Interviewer: One tryptophan stands out at this site, a broad aromatic surface on a target helix with lysines and hydrophobic side chains for neighbours. The target is a DM2 domain-containing protein, and the binder is a nanobody. Here are the starting sequences, with residues counted straight along each chain rather than by an antibody scheme.
Target: MKPLPVSPALKKFVGAPEVSRPEAVKKIWDHIKSNNLQNPANKREIRCDDKLKSIFDGKETVGMMEIAELKACGILDKENSHI
Starting binder: QVQLVESGGGPVEAGGSLRLSCAASGRTFDTYTFAWFRQAPGKEREFLSVLQWADGTASIADSVKGRFTMSRDPAKITVYLQMNGLKPEDTAVYYCAAVPGPNLDEDEMRELADDWGQGTQVTVSS

Here is the predicted structure of the unmutated complex.
């Protein structure tokens, strides 16, 4: 997978100006698991801390599918750059 | 909508081999974990293997280690289960599952999987 430019928020989170989608999502999930951010009553729902809110437009919670799509953070591949 | 279609099952003699396929469509899967499970009549669904799509890293349950392997073909968006040395006790319906997220383990796949295929029947005669 080809690294792509990233949003300022994602750049701060991953520590690099470019990252592939799989690598970015992996780092987000590593953070989620390390900080126990999954809702224990519904583990498909993630309770955002301040770092994740920066990536996900201030949302209090995000779903697993929203993370997998990672569309609004400035990472684009050709399949996910379309409207 | 995620769609998973298992194939490659059928009757096989003990000691034989089969290669199961699970063709995936409907989404980009680069951040997904895939798994194979099986279910014999009257038994609980048994975990067999898990694969991280992004790099193809897989692990196999101890019960079938050395006989079964899991792999993928990125061009066909397909995961495989190669089954060698088949035994009558391997008779079951085999299912694939896909969950958004990398590096999910057996417990996570079992708990979080919503997208299952229809299954493919494997019948091993003695």
């Amino acid at each position: 997978m080809k690294p792509l430019p990233v949003s300022p928020a994602l750049k701060k989170f991953v520590g690099a100006p470019e990252v592939s989608r799989p690598e970015a999502v992996k780092k987000i999930w590593d953070h989620i698991k390390s900080n126990n951010l999954q809702n224990p009553a519904n583990k498909r729902e993630i309770r955002c801390d301040d770092k994740l809110k920066s990536i996900f437009d201030g949302k209090e919670t995000v779903g697993m599918m929203e993370i997998a799509e990672l569309k609004a953070c400035g990472i684009l591949d050709k399949e996910n750059s379309h409207i | 909508q995620v769609q998973l279609v298992e194939s490659g099952g059928g009757p096989v003699e003990a000691g034989g081999s089969l290669r199961l396929s699970c063709a995936a469509s409907g989404r980009t899967f680069d951040t997904y974990t895939f798994a194979w499970f099986r279910q014999a009549p009257g038994k609980e669904r048994e975990f067999l293997s898990v694969l991280q799509w992004a790099d193809g890293t897989a692990s196999i349950a101890d019960s079938v280690k050395g006989r079964f392997t899991m792999s993928r073909d990125p061009a066909k968006i397909t995961v495989y289960l190669q089954m060698n040395g088949l035994k009558p006790e391997d008779t079951a319906v085999y299912y694939c599952a896909a969950v958004p997220g990398p590096n999910l383990d057996e417990d996570e796949m079992r708990e979080l999987a919503d997208d299952w295929g229809q299954g493919t029947q494997v019948t091993v005669s003695s």
What holds the two together?

Designer: The tryptophan is the target's Trp29, and the binder's Pro102, in CDR3, lies against it, Val25 and Lys26. Elsewhere in CDR3, Pro100 touches Met64, Glu108 and Glu111 form salt bridges with Lys33 and Lys43, and Leu112 covers Lys43 and Met64 while its backbone hydrogen-bonds to Arg44. In CDR1, Arg27 rests on Met65 and pairs with Glu69, Asp30 pairs with Arg21 and touches Pro22, and Thr31 meets Val25. Ala54, in CDR2, sits on Pro22. All of this is modelled: structures and binding effects alike are computed, not measured, and may be mistaken.

Interviewer: Start with Pro100 in CDR3. What does P100A do?

Designer: P100A is predicted to be neutral, so the template stays as it is. Proline rests on the target's Met64; alanine has only light contacts with Trp29, Met64, Met65 and Ala68. Both are small and nonpolar, which may be why the swap costs so little.

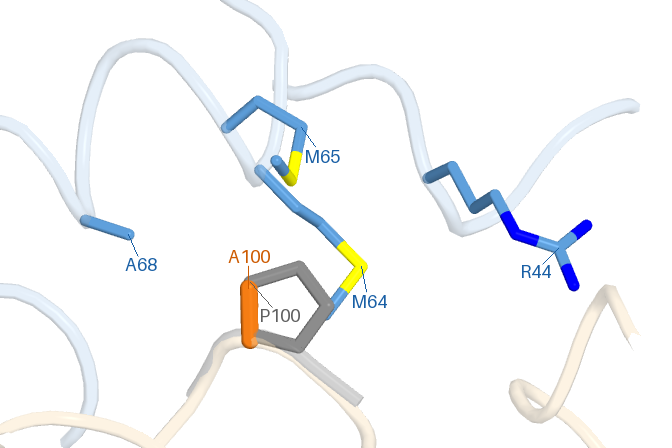
P100A in close-up, with the old side chain gray, the new one orange and the target's Arg44, Met64, Met65 and Ala68 blue. Only one of the repeated predictions is pictured each time, with dashes for its possible hydrogen bonds; the text goes by what most predictions agree on, which may be fewer bonds.

Interviewer: In CDR1, a mutant carries T31Y and Y32V together. How does it fare?

Designer: The pair is predicted to weaken binding greatly, and the template is kept. Thr31 sits against the target's Val25, and Tyr32 lightly touches Met65 and Ala68. With both replaced, the model finds no reliable placement for either side chain. The bulk of Tyr31 may be hard to fit there, but the two effects can't be separated.

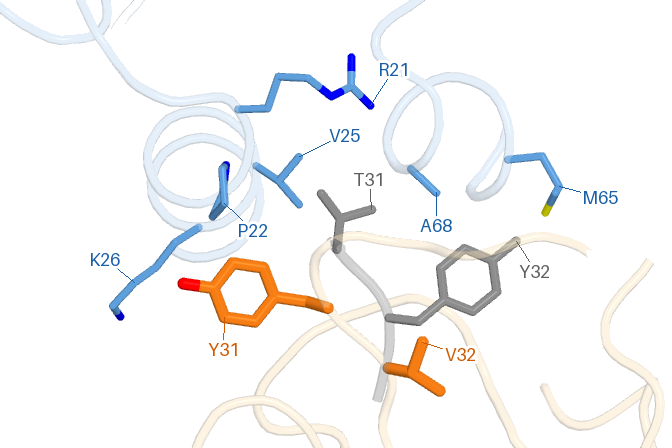
T31Y and Y32V near the target's Arg21, Pro22, Val25, Lys26, Met65 and Ala68.

Interviewer: Back in CDR3, Leu104 lies near the target's Lys33. What about L104R?

Designer: The modelled interface improves, and Arg104 joins the template. Leucine has only slight contact with Lys33. Arginine lies against Trp29, though it also brings its positive charge close to that lysine. Presumably a long cationic chain against an aromatic ring outweighs the repulsion.

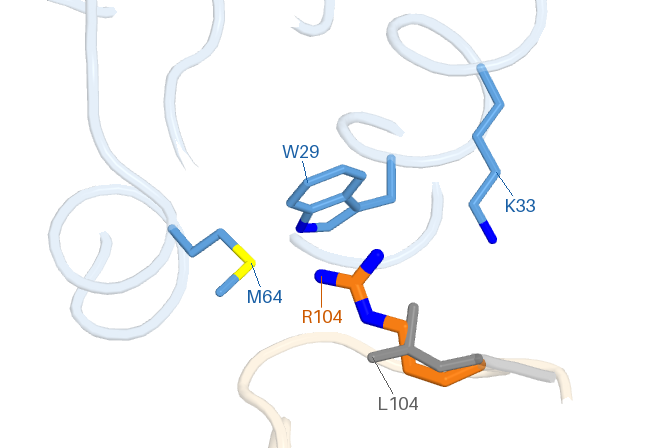
L104R beside the target's Trp29, Lys33 and Met64.

Interviewer: Another mutant combines four replacements: D30E, A54G, P100V and G101Y. What is the verdict?

Designer: Together they are predicted to be strongly deleterious, so none is carried forward. In the template, Asp30 pairs with the target's Arg21, Ala54 covers Pro22, Pro100 meets Met64 and Met65, and Gly101 grazes Trp29. The mutant has no dependable pose, so its contacts can't be read and the blame can't be assigned.

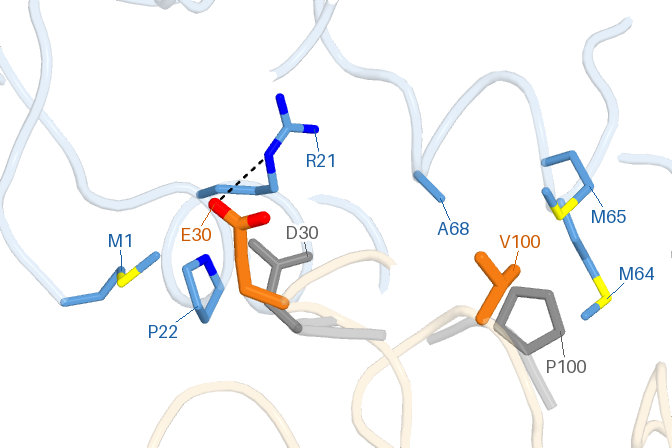
D30E and P100V, with the target's Met1, Arg21, Pro22, Met64, Met65 and Ala68.

Interviewer: Near the end of CDR3, L112V comes with D114E. Does the pair help or hurt?

Designer: It is predicted to weaken binding, and the template doesn't change. Val112 still reaches the target's Lys43 and Met64, adds Arg44 and keeps the backbone hydrogen bond to Arg44. Glu114 keeps aspartate's salt bridge with Arg44 and adds contact along it. Nothing visible is lost, so the contacts don't explain the decline.

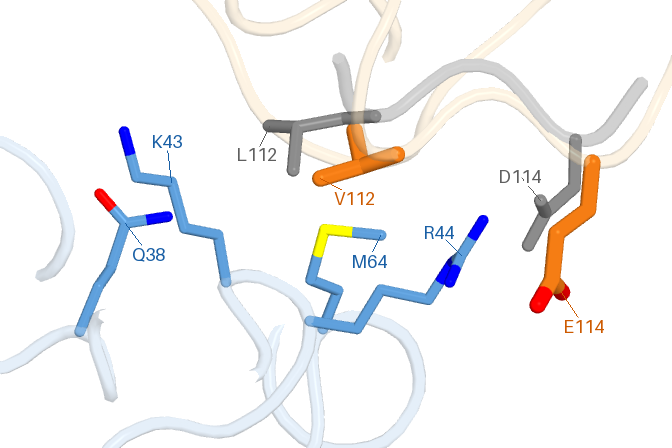
L112V and D114E around the target's Gln38, Lys43, Arg44 and Met64.

Interviewer: P100M arrives with N103W, again in CDR3. What happens?

Designer: The modelled interface deteriorates, and both replacements are dropped. Met100 keeps proline's contacts with the target's Met64 and Met65 and gains Ala68. Asn103 only brushes Lys26 and Lys33, and Trp103 keeps just the touch on Lys33. A large aromatic with so little to cover may be a burden, though neither change is tested alone.

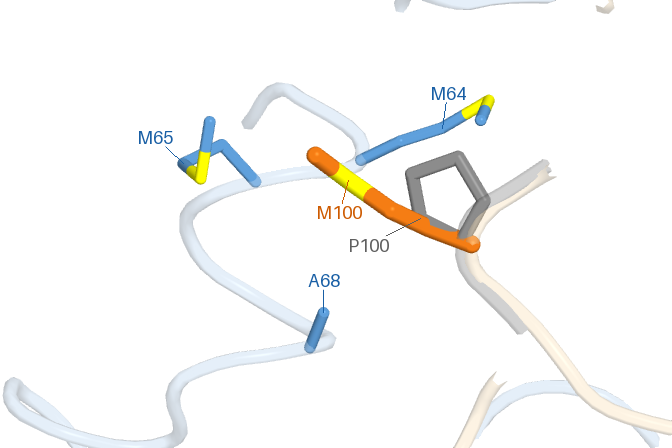
P100M against the target's Met64, Met65 and Ala68.

Interviewer: Position 104 now holds arginine. How does R104V do?

Designer: R104V is predicted to be deleterious, so Arg104 stays. Valine has no lasting contact with the target, whereas arginine lies on Trp29 despite its closeness to Lys33. The binder's Arg27 also loses its hold on Met65. Valine is probably too short to replace what arginine does here.

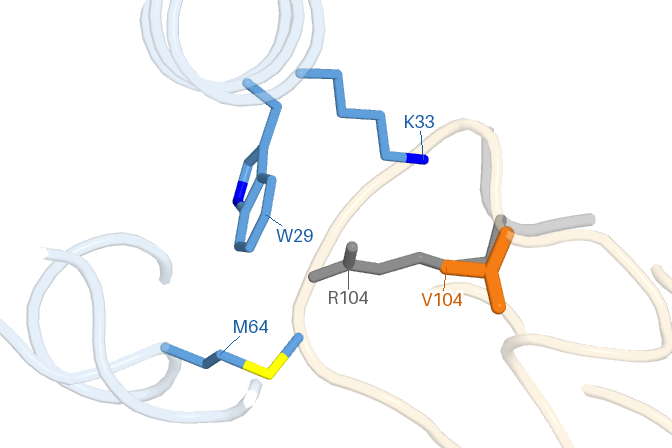
R104V near the target's Trp29, Lys33 and Met64.

Interviewer: The following mutant has T28S and T31V in CDR1, plus G101A and D114E in CDR3. Where does it land?

Designer: As a group they are predicted to strengthen binding, and all four enter the template. Val31 keeps the contact with the target's Val25 and adds Ala68, Ala101 settles on Trp29 where glycine only grazes it, and Glu114 holds its salt bridge with Arg44 while gaining contact. Residue 28 has no steady contact before or after. Extra nonpolar surface plausibly helps, but no single replacement can claim the gain.

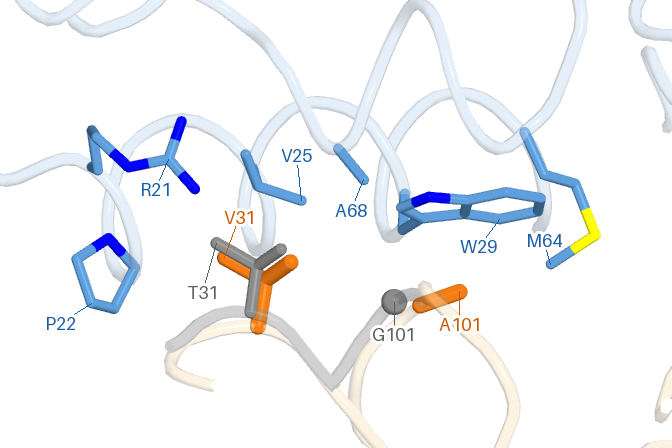
T31V and G101A, with the target's Arg21, Pro22, Val25, Trp29, Met64 and Ala68.

Interviewer: Asp30 in CDR1 pairs with the target's Arg21. What follows from D30G alone?

Designer: Binding is predicted to weaken, so Asp30 remains. Glycine has no side chain to carry the charge: the salt bridge with Arg21 disappears and only a faint touch on Pro22 is left. The binder's Glu111 gains contact with Lys43, which evidently doesn't make up for it.

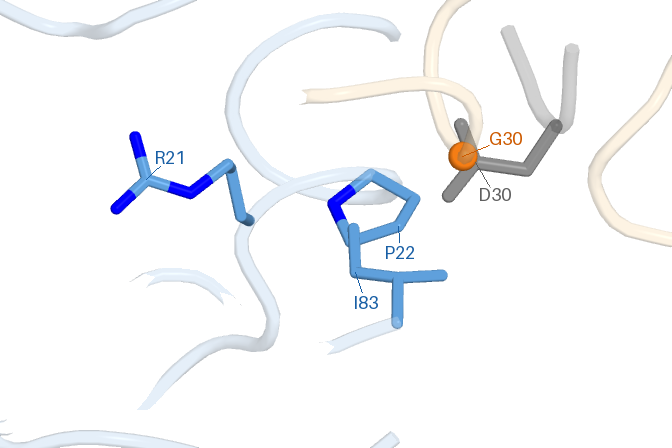
D30G beside the target's Arg21, Pro22 and Ile83.

Interviewer: Now CDR2, with Q52N and A58S together. What is the effect?

Designer: The pair is predicted to be beneficial, and both replacements join the template. Neither position has a steady contact with the target, before or after, so the interface doesn't explain the gain. Nor can it be divided between the two.

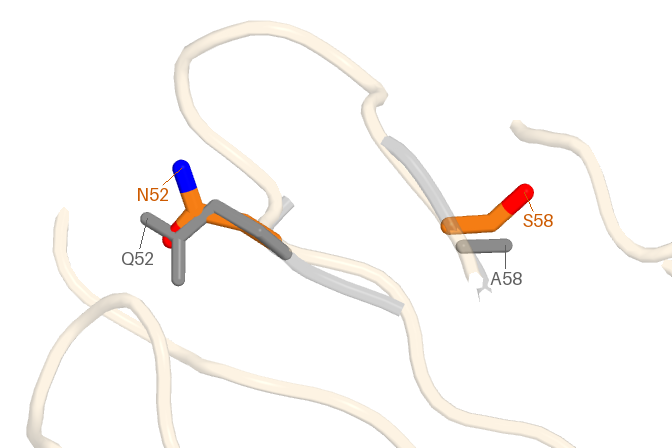
Q52N and A58S, with no target residue close enough to be drawn.

Interviewer: CDR3 again: P102Y with E114R. How does this mutant compare?

Designer: It is predicted to be severely deleterious, and the template holds. Tyr102 stays on the target's Lys26 and Trp29 but gives up Val25. Arg114 swaps a salt bridge with Arg44 for two like charges side by side, a likely source of trouble. Arg27 also loses Met65. The share due to each replacement is unknown.

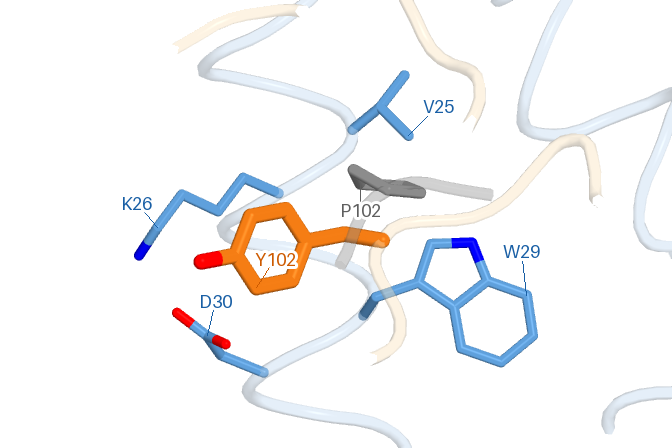
P102Y near the target's Val25, Lys26, Trp29 and Asp30.

Interviewer: What about A101F combined with A113G?

Designer: The modelled interface deteriorates sharply, so both alanines stay. Phe101 covers the target's Trp29 and adds Met64, and Gly113 gains a backbone hydrogen bond to Arg44. Yet Pro102 loses its contact with Trp29. The larger ring may be crowding its neighbour, although A113G could contribute too.

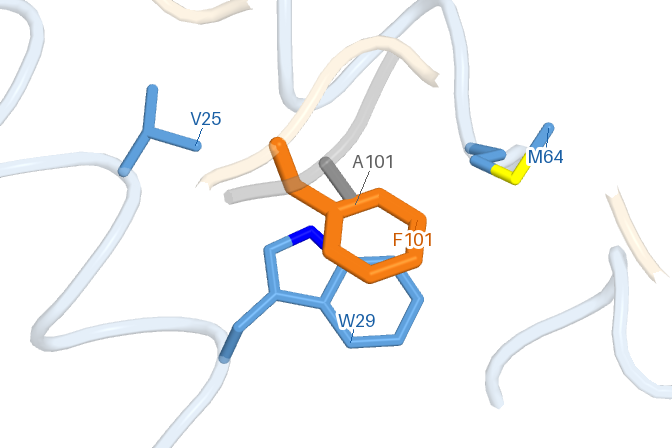
A101F against the target's Val25, Trp29 and Met64.

Interviewer: Glu111 has a salt bridge with the target's Lys43. What does E111G do?

Designer: It is predicted to make almost no difference, and the template keeps glutamate. Glycine drops the salt bridge and only skims Arg44. That pairing with Lys43 seems to add little, perhaps because it is exposed to water.

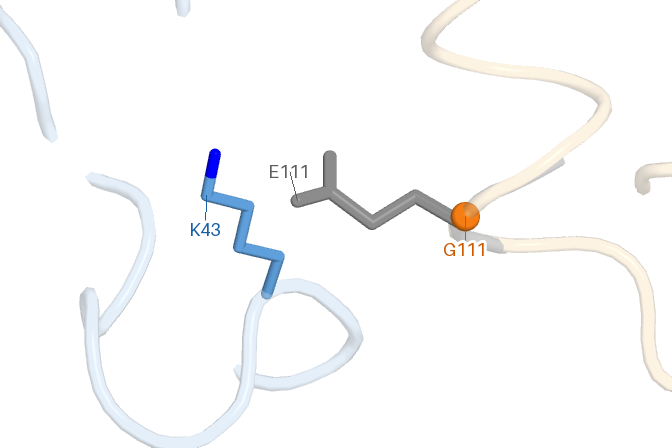
E111G beside the target's Lys43.

Interviewer: Four replacements come at once here: R27T, Y32F, R104E and L112M. What is the result?

Designer: The set is predicted to weaken binding, and the template is unchanged. Thr27 loses the salt bridge with the target's Glu69 and most of the contact with Met65. Phe32 sits more firmly on Met65, Glu104 finds no steady partner, and Met112 adds Trp29 while keeping leucine's contacts. Pro102 also loses Val25. The missing charge pair at 27 may matter, but the set doesn't isolate it.

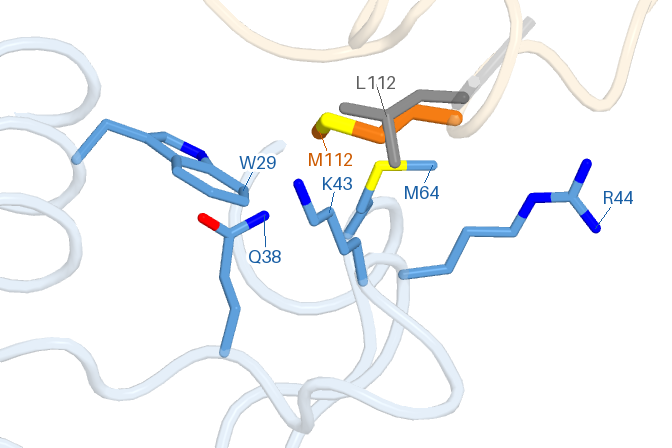
L112M around the target's Trp29, Gln38, Lys43, Arg44 and Met64.

Interviewer: And R104K, which keeps the charge?

Designer: R104K is predicted to be neutral, so arginine stays in the template. Lys104 lies on the target's Trp29 and, like arginine, sits close to Lys33. Both are long and positively charged, which probably explains why they are interchangeable.

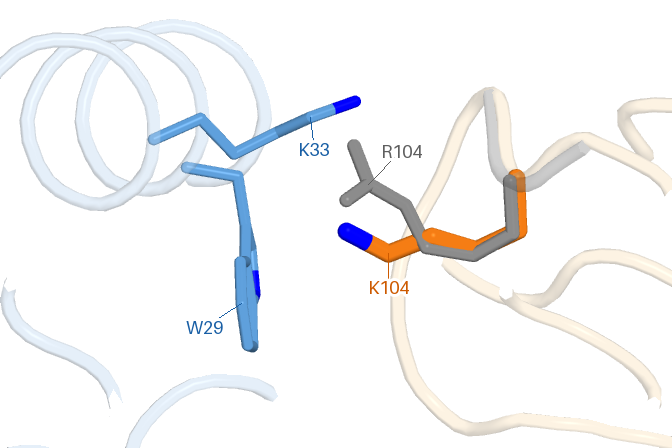
R104K near the target's Trp29 and Lys33.

Interviewer: Tyr32 in CDR1 has only slight contact with the target's Met65. What does Y32I do?

Designer: Y32I is predicted to weaken binding greatly, and Tyr32 is retained. Isoleucine has no steady contact, and Arg27 loses its place on Met65. So small a direct contact doesn't account for so large a drop; tyrosine may matter more for supporting its own loop.

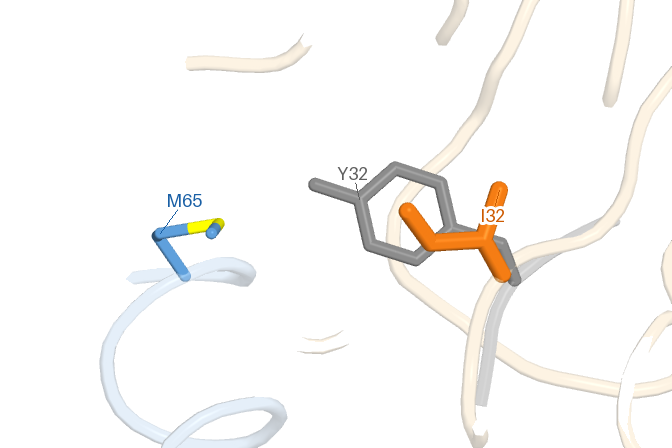
Y32I beside the target's Met65.

Interviewer: So which design stands at the end?

Designer: The template with T28S, T31V, Q52N, A58S, G101A, L104R and D114E, predicted to be a far stronger binder than the start.
Final binder: QVQLVESGGGPVEAGGSLRLSCAASGRSFDVYTFAWFRQAPGKEREFLSVLNWADGTSSIADSVKGRFTMSRDPAKITVYLQMNGLKPEDTAVYYCAAVPAPNRDEDEMRELAEDWGQGTQVTVSS

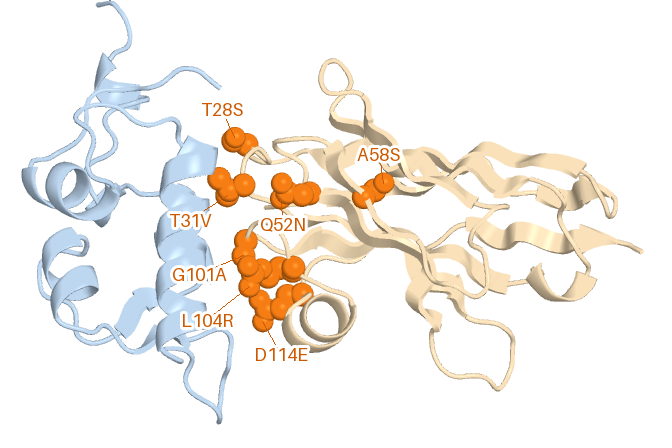
The whole final complex, target pale blue and binder pale orange, with side chains that differ from the start as orange spheres.

Interviewer: What does this target want from a binder?

Designer: The predictions favor a compact, mostly nonpolar centre ringed by matched charges. Around the target's Trp29, they favor proline at 102, alanine at 101, and arginine or lysine at 104. Valine at 104 is predicted to weaken binding on its own, while the aromatics at 101 and 102 appear only in failing combinations. Position 100, by Met64, accepts proline or alanine.

In CDR1, aspartate at 30 answers Arg21, and valine at 31 suits Val25 and Ala68, though its benefit comes in company. Tyrosine at 32 is worth keeping even though its contacts are slight. Arginine at 27 serves Met65 and Glu69, but its loss is seen only in a mixture.

Toward the end of CDR3, leucine at 112 is the safer choice, since valine and methionine both appear in weaker mixtures. An acid at 114 suits Arg44, and arginine there is best avoided. Glutamate at 111 looks optional. And the gain from Q52N with A58S is a reminder that contacts don't tell the whole story.